This site sets a mixed chemical problem. Greasy side chains sit right beside a run of acidic ones, with a few basic residues close by, so a binder has to cover the oily patches without leaving charges badly matched. The target is a bacterial DUF1653 domain-containing protein, and the binder is a nanobody. Everything below, structures and outcomes alike, was computed by a structure prediction model rather than measured, and may not reflect real binding.

Target sequence: MSDLITPGKYMHYKGNVYEVLGTAKHSETEEDLVLYFPAKTPGQLWVRPLAMFLEYIELNGEKTQRFKKIQ

Starting nanobody: QVQLQESGGGVVGPGGSLRLACAFSGRSSSEFSAAWFRQTPGEERDFVAAIFRIRDAISYGDFVEGRFTITRDNAKNTVNLQMNFLKPEDTADYYCAASERGTLRRSYAYWGQGTQVTVSS

Modelled complex:
């Protein structure tokens, strides 16, 4: 089964590494959120809309993942 | 309710281009995250591209490698997939899907019937 996101390590295009724990559903809007944290500071759990985690951005005319799975 | 209908599939040589369209009827495409998936016989559907309801953020499957571009055309109420530099391994049935509130594959509740793309070697 290929979901659009799997738990593991992701690199932000600026080079910082994050750990994705999984996803959750926002109980009021029903939108998917990603649960993640900076690899260097594991106690700082963050969320953001999954769509904004998965997006490609344009850098120097090239489509680049905002967060790319590395493990 | 909403209904999805794909068009634009066909036969093309390697390196060629095709433009798929997914027509929404009943409701506006802007109410949805929309995605393209593809499937070869006997395999699970692979994610190709999505344009999400949130901010029209866009994502692609790894195998796309910059060759495809997804767009939403609100005036025509379509979601389109421009496919360039096609390879024989891109041969598949291509399906349009839509989700009202979720981003994950299982959230796509509305599906079209598919359109065949064949890239002959």
């Amino acid at each position: 089964m290929s979901d659009l996101i799997t738990p593991g390590k992701y690199m932000h295009y600026k080079g910082n590494v994050y750990e994705v724990l999984g996803t959750a559903k926002h109980s009021e809007t029903e939108e998917d959120l990603v649960l993640y944290f900076p690899a260097k500071t594991p106690g700082q759990l963050w969320v953001r809309p999954l769509a904004m985690f998965l997006e490609y951005i344009e850098l120097n005319g090239e489509k680049t993942q905002r967060f790319k799975k590395i493990q | 309710q909403v209904q999805l209908q794909e068009s634009g599939g066909g036969v093309v040589g390697p390196g060629g281009s095709l433009r798929l369209a997914c027509a929404f009827s009943g409701r506006s495409s802007s109410e949805f995250s929309a995605a393209w998936f593809r499937q070869t016989p006997g395999e699970e559907r692979d994610f190709v591209a999505a344009i999400f309801r949130i901010r029209d953020a866009i994502s692609y499957g790894d195998f796309v490698e910059g060759r495809f571009t997804i767009t939403r055309d609100n005036a025509k109420n379509t979601v389109n997939l421009q496919m360039n530099f096609l390879k024989p391994e891109d041969t598949a049935d291509y399906y349009c899907a839509a989700s009202e509130r979720g981003t994950l594959r299982r959230s796509y509740a509305y599906w079209g019937q598919g359109t065949q793309v064949t890239v002959s070697s």

Residues are numbered sequentially along each chain, not by an antibody scheme. In the starting model, the binder's CDR2 lay over the target's A51, M52, L54, E55 and Y56. Its CDR3 ran along the target's E30, D32 and L50, with R106 forming a salt bridge to D3. From framework positions, F47 touched L4, Y60 met Y56 and K63, and T69 hydrogen-bonded to K63. This was the first incumbent.

## Round 1: R55->G, A57->S, I58->T, R105->S

The first three edits fell in CDR2 and the last in CDR3. R55 had packed against the target's M52 and paired with its E55, though the like-charged R66 was near. A57 touched E55, I58 shared a backbone-to-backbone hydrogen bond with Y56, and R105 only grazed M1, S2 and D3.

The combination was predicted to impair binding severely, so the incumbent stayed. The model no longer settled on a placement, leaving no new contacts to read. Glycine cannot replace arginine's charge, which may have contributed, but four edits at once can't be separated.

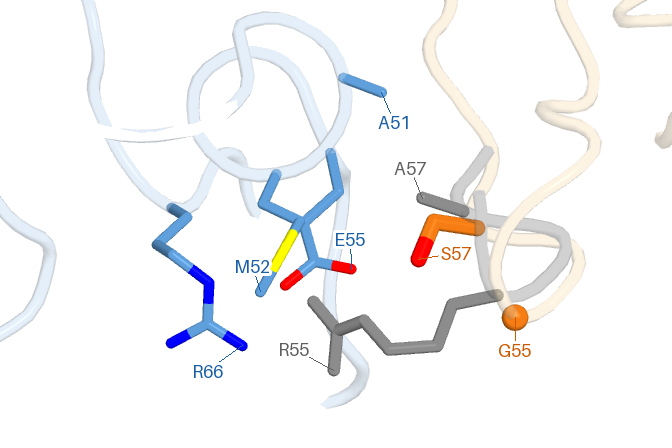
Close-up of A57->S and R55->G laid onto the earlier design's pose, with the old side chains gray, the new ones orange, and target residues A51, M52, E55 and R66 blue. Throughout, dashed lines are the polar contacts of just the one model drawn; the description keeps to bonds found in a majority of the models.

## Round 2: F52->L, T103->V

F52, in CDR2, had packed on the target's A51 and L54. T103, in CDR3, touched L50 and held D32 through its own backbone.

The modelled interaction got far weaker, and neither edit was kept. No reliable pose came back. Leucine is greasy but lacks phenylalanine's flat aromatic ring, a possible factor if the F52 edit was to blame.

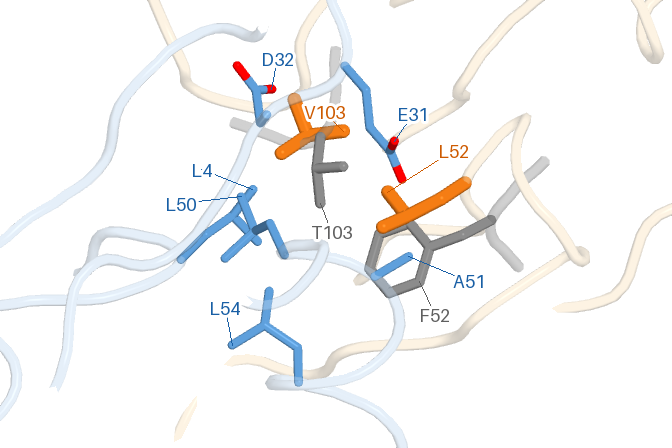
Close-up of T103->V and F52->L, with target residues L4, E31, D32, L50, A51 and L54.

## Round 3: F52->L, R55->M

Both edits were in CDR2. F52 covered A51 and L54, while R55 combined contact with M52 and a salt bridge to the target's E55.

Binding was again predicted to be much worse, and the incumbent was unchanged. The binder's placement was too uncertain to describe. Methionine could still offer a greasy surface to M52, but it carries no charge to pair with E55, a likely cost.

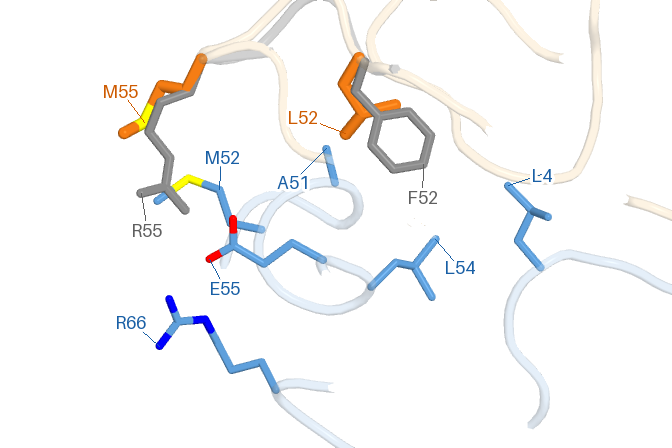
Close-up of R55->M and F52->L laid onto the earlier design's pose, with target residues L4, A51, M52, L54, E55 and R66.

## Round 4: G102->R, T103->R

These CDR3 neighbours faced the target's acidic stretch. G102 came only loosely near E30, E31 and D32; T103 packed on L50 and made a backbone hydrogen bond to D32.

The pair was predicted to impair binding by a wide margin, so the incumbent held. The model gave no dependable interface. Positive charge should suit those acids, so charge doesn't explain the loss; the added bulk of two arginines might.

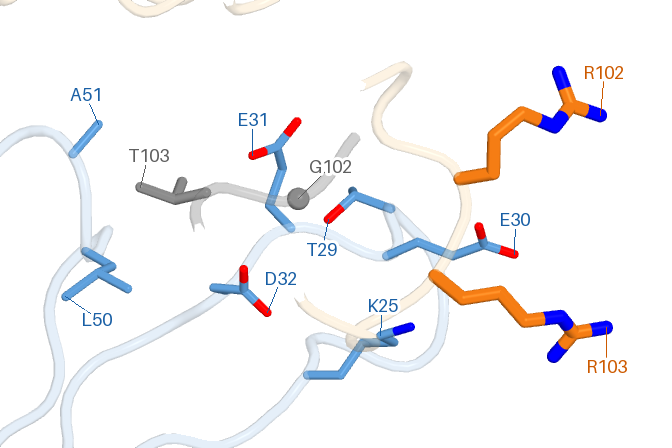
Close-up of T103->R and G102->R laid onto the earlier design's pose, with target residues K25, T29, E30, E31, D32, L50 and A51.

## Round 5: F52->V, S107->K

F52 again supplied the aromatic contact with A51 and L54. S107, in CDR3, had only a passing contact with D32.

The modelled interaction became far weaker, and both edits were dropped. Where the binder would sit was unclear. Valine is much smaller than phenylalanine and probably covers less of the greasy patch, though the lysine's share is unknown.

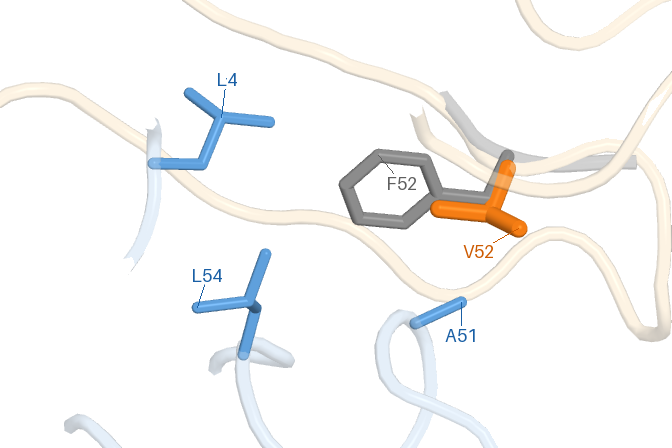
Close-up of F52->V laid onto the earlier design's pose, with target residues L4, A51 and L54.

## Round 6: R55->I, S107->D

R55 had joined M52 and E55 on the target, and S107 lay loosely beside D32.

A large loss of binding was predicted, leaving the incumbent in place. The new contacts couldn't be trusted. Isoleucine has no charge for E55, and aspartate adds a negative charge near D32; either could have hurt.

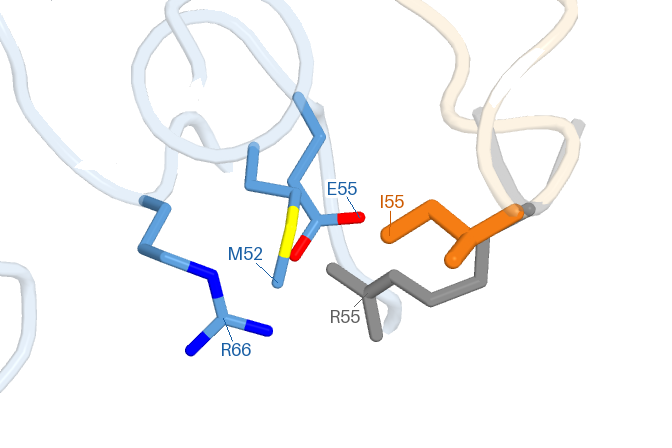
Close-up of R55->I laid onto the earlier design's pose, with target residues M52, E55 and R66.

## Round 7: I54->F, S59->I

In CDR2, I54 packed on the target's E31, A51 and M52. S59 touched L54 and used its side chain to hydrogen-bond to that residue's backbone.

This pair was predicted to impair binding severely, and the incumbent did not change. No pose was clear enough to interpret. Isoleucine cannot make serine's side-chain hydrogen bond, a plausible but unisolated reason.

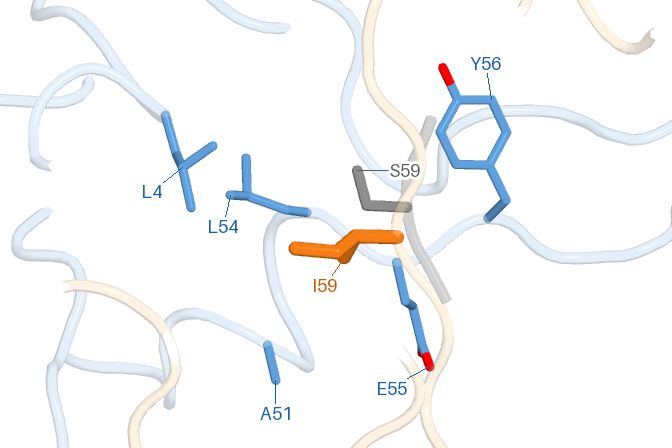
Close-up of S59->I, with target residues L4, A51, L54, E55 and Y56.

## Round 8: R55->G, T103->S

R55 had contacted M52 and E55. T103 packed on L50, with its backbone bonded to D32.

The modelled interaction got much weaker, so neither edit carried forward. Its geometry was left unresolved. Glycine removes the arginine's charge and bulk together, which may matter more than the modest change from threonine to serine.

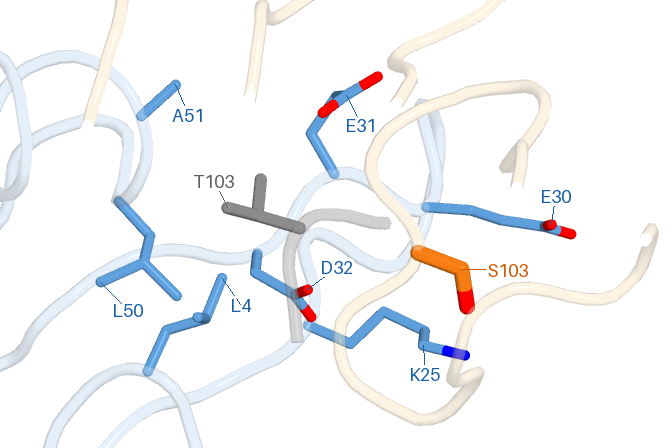
Close-up of T103->S laid onto the earlier design's pose, with target residues L4, K25, E30, E31, D32, L50 and A51.

## Round 9: T103->V, R105->F

T103 still had its L50 contact and backbone bond to D32. R105 had merely brushed M1, S2 and D3.

This pair was predicted to improve binding, and both edits joined the incumbent. V103 kept the contacts of T103, while F105 now packed on the target's M1. A greasy aromatic probably suits methionine better than a charged arginine does, though the pair was not split.

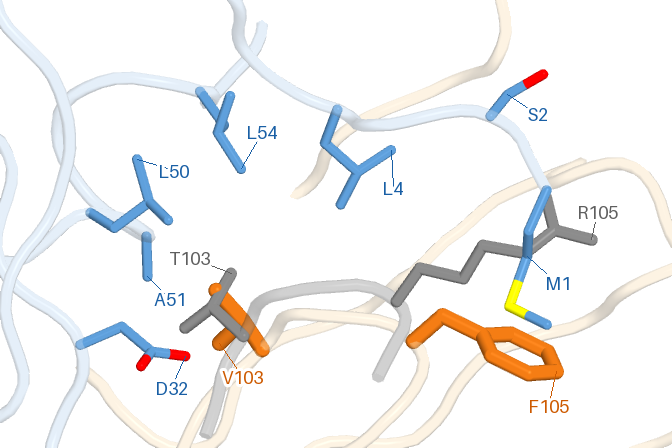
Close-up of T103->V and R105->F, with target residues M1, S2, L4, D32, L50, A51 and L54.

## Round 10: D56->G, I58->T, S99->G, F105->S

D56 and S99 had no steady contact with the target. I58 held Y56 backbone to backbone, and F105 packed on M1.

Binding was predicted to be far worse, and the incumbent stood. The model could not place the variant with confidence. Serine is small and polar, so it likely covers M1 poorly, but the other three edits cloud the picture.

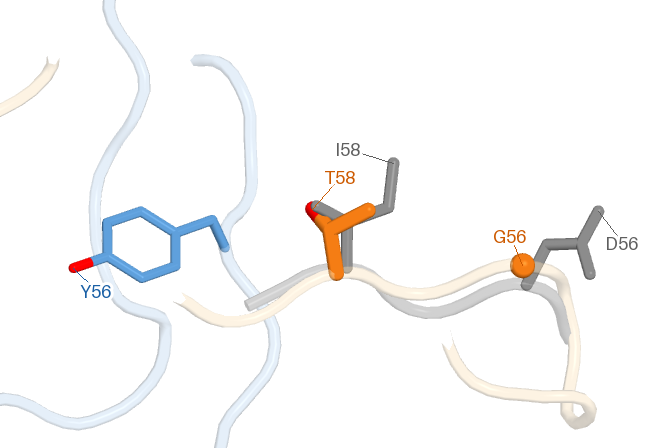
Close-up of I58->T and D56->G, with target residue Y56.

## Round 11: I54->H, I58->T, S99->A, R101->G

In the incumbent, I54 packed on the target's P49 and M52, and I58 kept its backbone link to Y56. S99 had no steady contact. R101 lay against E30, its side chain hydrogen-bonded to the backbone of T29.

The group was predicted to impair binding greatly, and none of it was kept. No trustworthy contacts emerged. Glycine at 101 has no side chain to make the arginine's interactions, one probable loss among several.

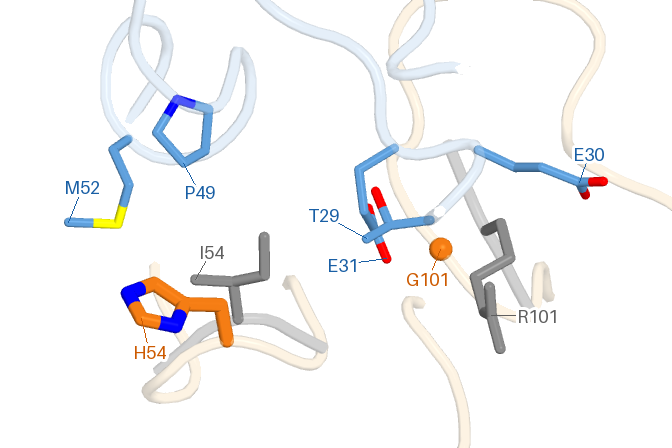
Close-up of I54->H and R101->G laid onto the earlier design's pose, with target residues T29, E30, E31, P49 and M52.

## Round 12: G102->S, L104->F

G102 hovered near E30, E31 and D32. L104 packed on D32 and L50, with a backbone hydrogen bond to D32.

The modelled interaction was far weaker, so the incumbent remained. The interface could not be read. The old contacts don't explain this result: neither a small polar serine nor a larger greasy phenylalanine looks plainly unsuitable here.

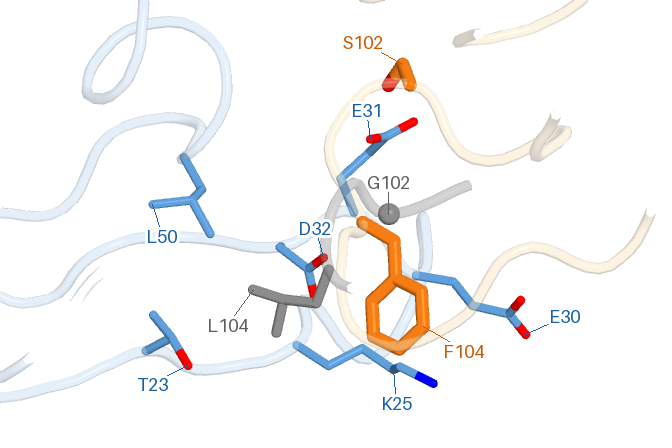
Close-up of L104->F and G102->S laid onto the earlier design's pose, with target residues T23, K25, E30, E31, D32 and L50.

## Round 13: S28->T, S59->L, R101->K, L104->F

S28, in CDR1, had no steady contact. S59 packed on L54 and bonded to its backbone, R101 met T29 and E30, and L104 covered D32 and L50.

Together these edits were predicted to improve binding, and all four were carried forward. L59 reached L54 and Y56, K101 kept E30, and F104 spread over L4, T23, D32 and L50. T28 still touched nothing steadily. Elsewhere, F105 gained L4, while F47 lost L4 and F52 lost L54. Phenylalanine's larger greasy surface may explain the wider contact at 104, but no single edit can claim the gain.

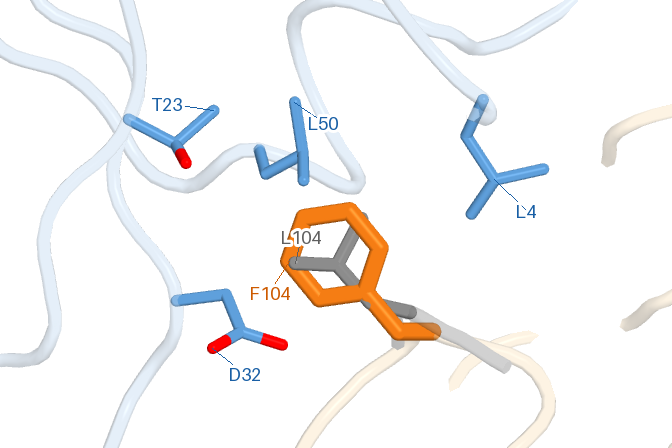
Close-up of L104->F, with target residues L4, T23, D32 and L50.

## Round 14: I58->L, L59->P

I58 held Y56 through the backbone, and L59 packed on L54 and Y56.

A severe loss was predicted, and the incumbent kept both old residues. The variant had no well-defined pose. Proline is rigid and may disturb the local backbone, though the leucine at 58 was not tested alone.

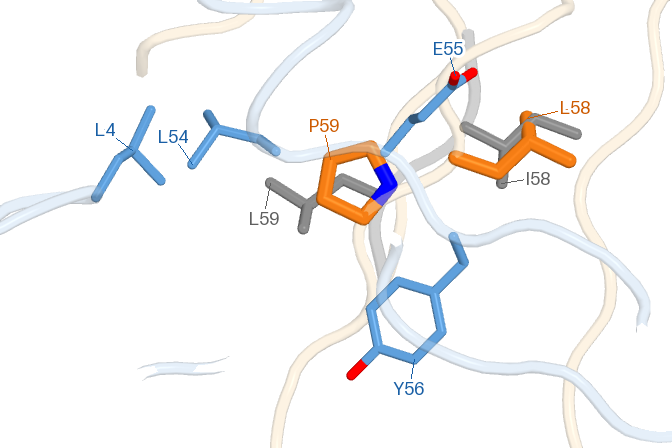
Close-up of L59->P and I58->L laid onto the earlier design's pose, with target residues L4, L54, E55 and Y56.

## Round 15: I58->F, F104->Y

I58 still had its backbone bond to Y56, and F104 covered L4, T23, D32 and L50.

The modelled interaction weakened greatly, so neither edit was adopted. Its contacts were too uncertain to list. Tyrosine adds a polar hydroxyl to a ring lying among greasy residues, a possible penalty, but the larger side chain at 58 is an equal suspect.

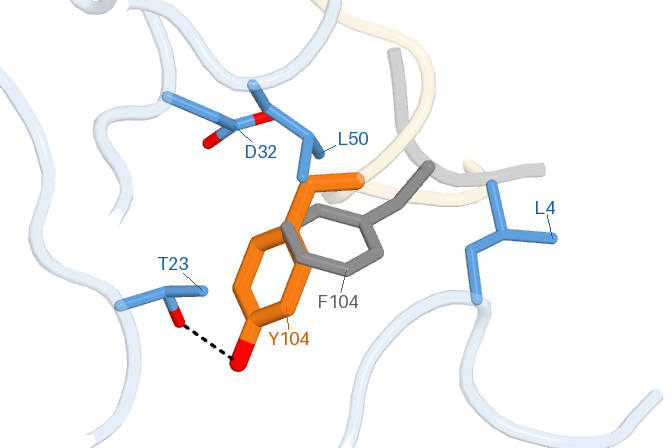
Close-up of F104->Y, with target residues L4, T23, D32 and L50.

## Round 16: I58->M, V103->G

I58 bonded to Y56 through the backbone. V103 packed on D32 and L50 and also made a backbone hydrogen bond to D32.

The pair was predicted to impair binding badly, leaving the incumbent as it was. No firm arrangement was found. Glycine has no side chain to cover L50, which probably cost something.

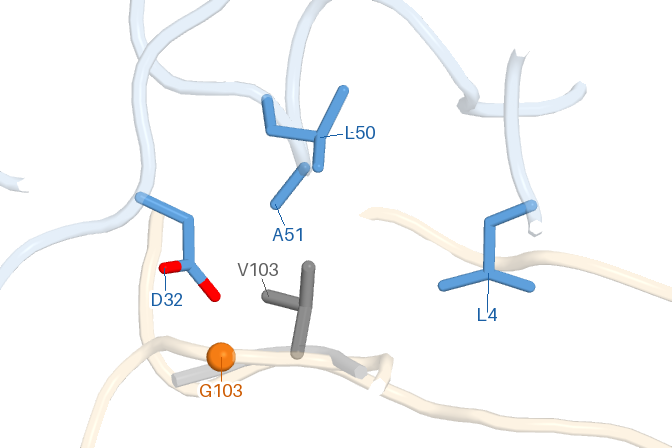
Close-up of V103->G laid onto the earlier design's pose, with target residues L4, D32, L50 and A51.

## Round 17: S33->N, G102->S

S33, in CDR1, had no steady contact, and G102 only skimmed E30 and D32.

Binding was predicted to improve, and both edits entered the incumbent. S102 now hydrogen-bonded to D32, and V103 gained L4, while K101 lost E30. N33 still made no steady contact. Serine's hydroxyl can hydrogen-bond where glycine has no side chain, a likely help, though N33's part is unknown.

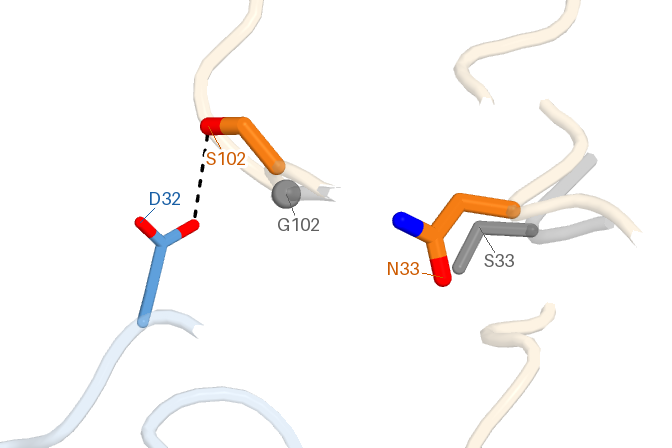
Close-up of G102->S and S33->N, with target residue D32.

## The best design and what this target wants

The last incumbent was the best overall, predicted to bind far better than the start, with moderate confidence in its interface.

Best design: QVQLQESGGGVVGPGGSLRLACAFSGRTSSEFNAAWFRQTPGEERDFVAAIFRIRDAILYGDFVEGRFTITRDNAKNTVNLQMNFLKPEDTADYYCAASEKSVFFRSYAYWGQGTQVTVSS

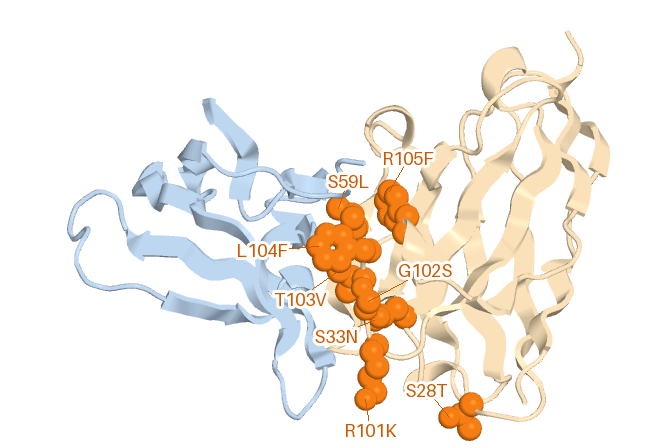
The whole final complex, with the target pale blue, the binder pale orange, and side chains that differ from the start shown as orange spheres.

The predictions favored a greasy CDR3 surface at 103 to 105. V103, F104 and F105 met the target's L4, with L50 beneath V103 and F104, while the backbones of V103 and F105 bonded to D32 and D3. Glycine, serine or arginine at 103, tyrosine at 104, and serine at 105 all appeared in failed combinations. At 102, a small polar serine suited D32 in the final context; arginine there failed alongside a second arginine.

Context mattered. S102 and F104 failed together in round 12, yet both sit in the best design, so one failed combination doesn't condemn an edit.

In CDR2, the safest reading is to keep F52, I54, R55 and I58. Every replacement tried at these positions came with a large predicted loss, though always alongside other edits. F52 and I54 offered greasy contact to A51 and M52, and R55 also packed on M52. The case for I58 is harder to explain, since its listed contact with Y56 was through the backbone. Position 59 accepted leucine against L54 and Y56, whereas isoleucine and proline appeared in failed pairs. Y60 and T69, never edited, continued to meet K63.

The main things to avoid, then, are shrinking the greasy contacts, adding polar groups among them, and putting extra negative charge near D32. That last warning rests on a single paired edit, S107->D, and is the weakest of the three.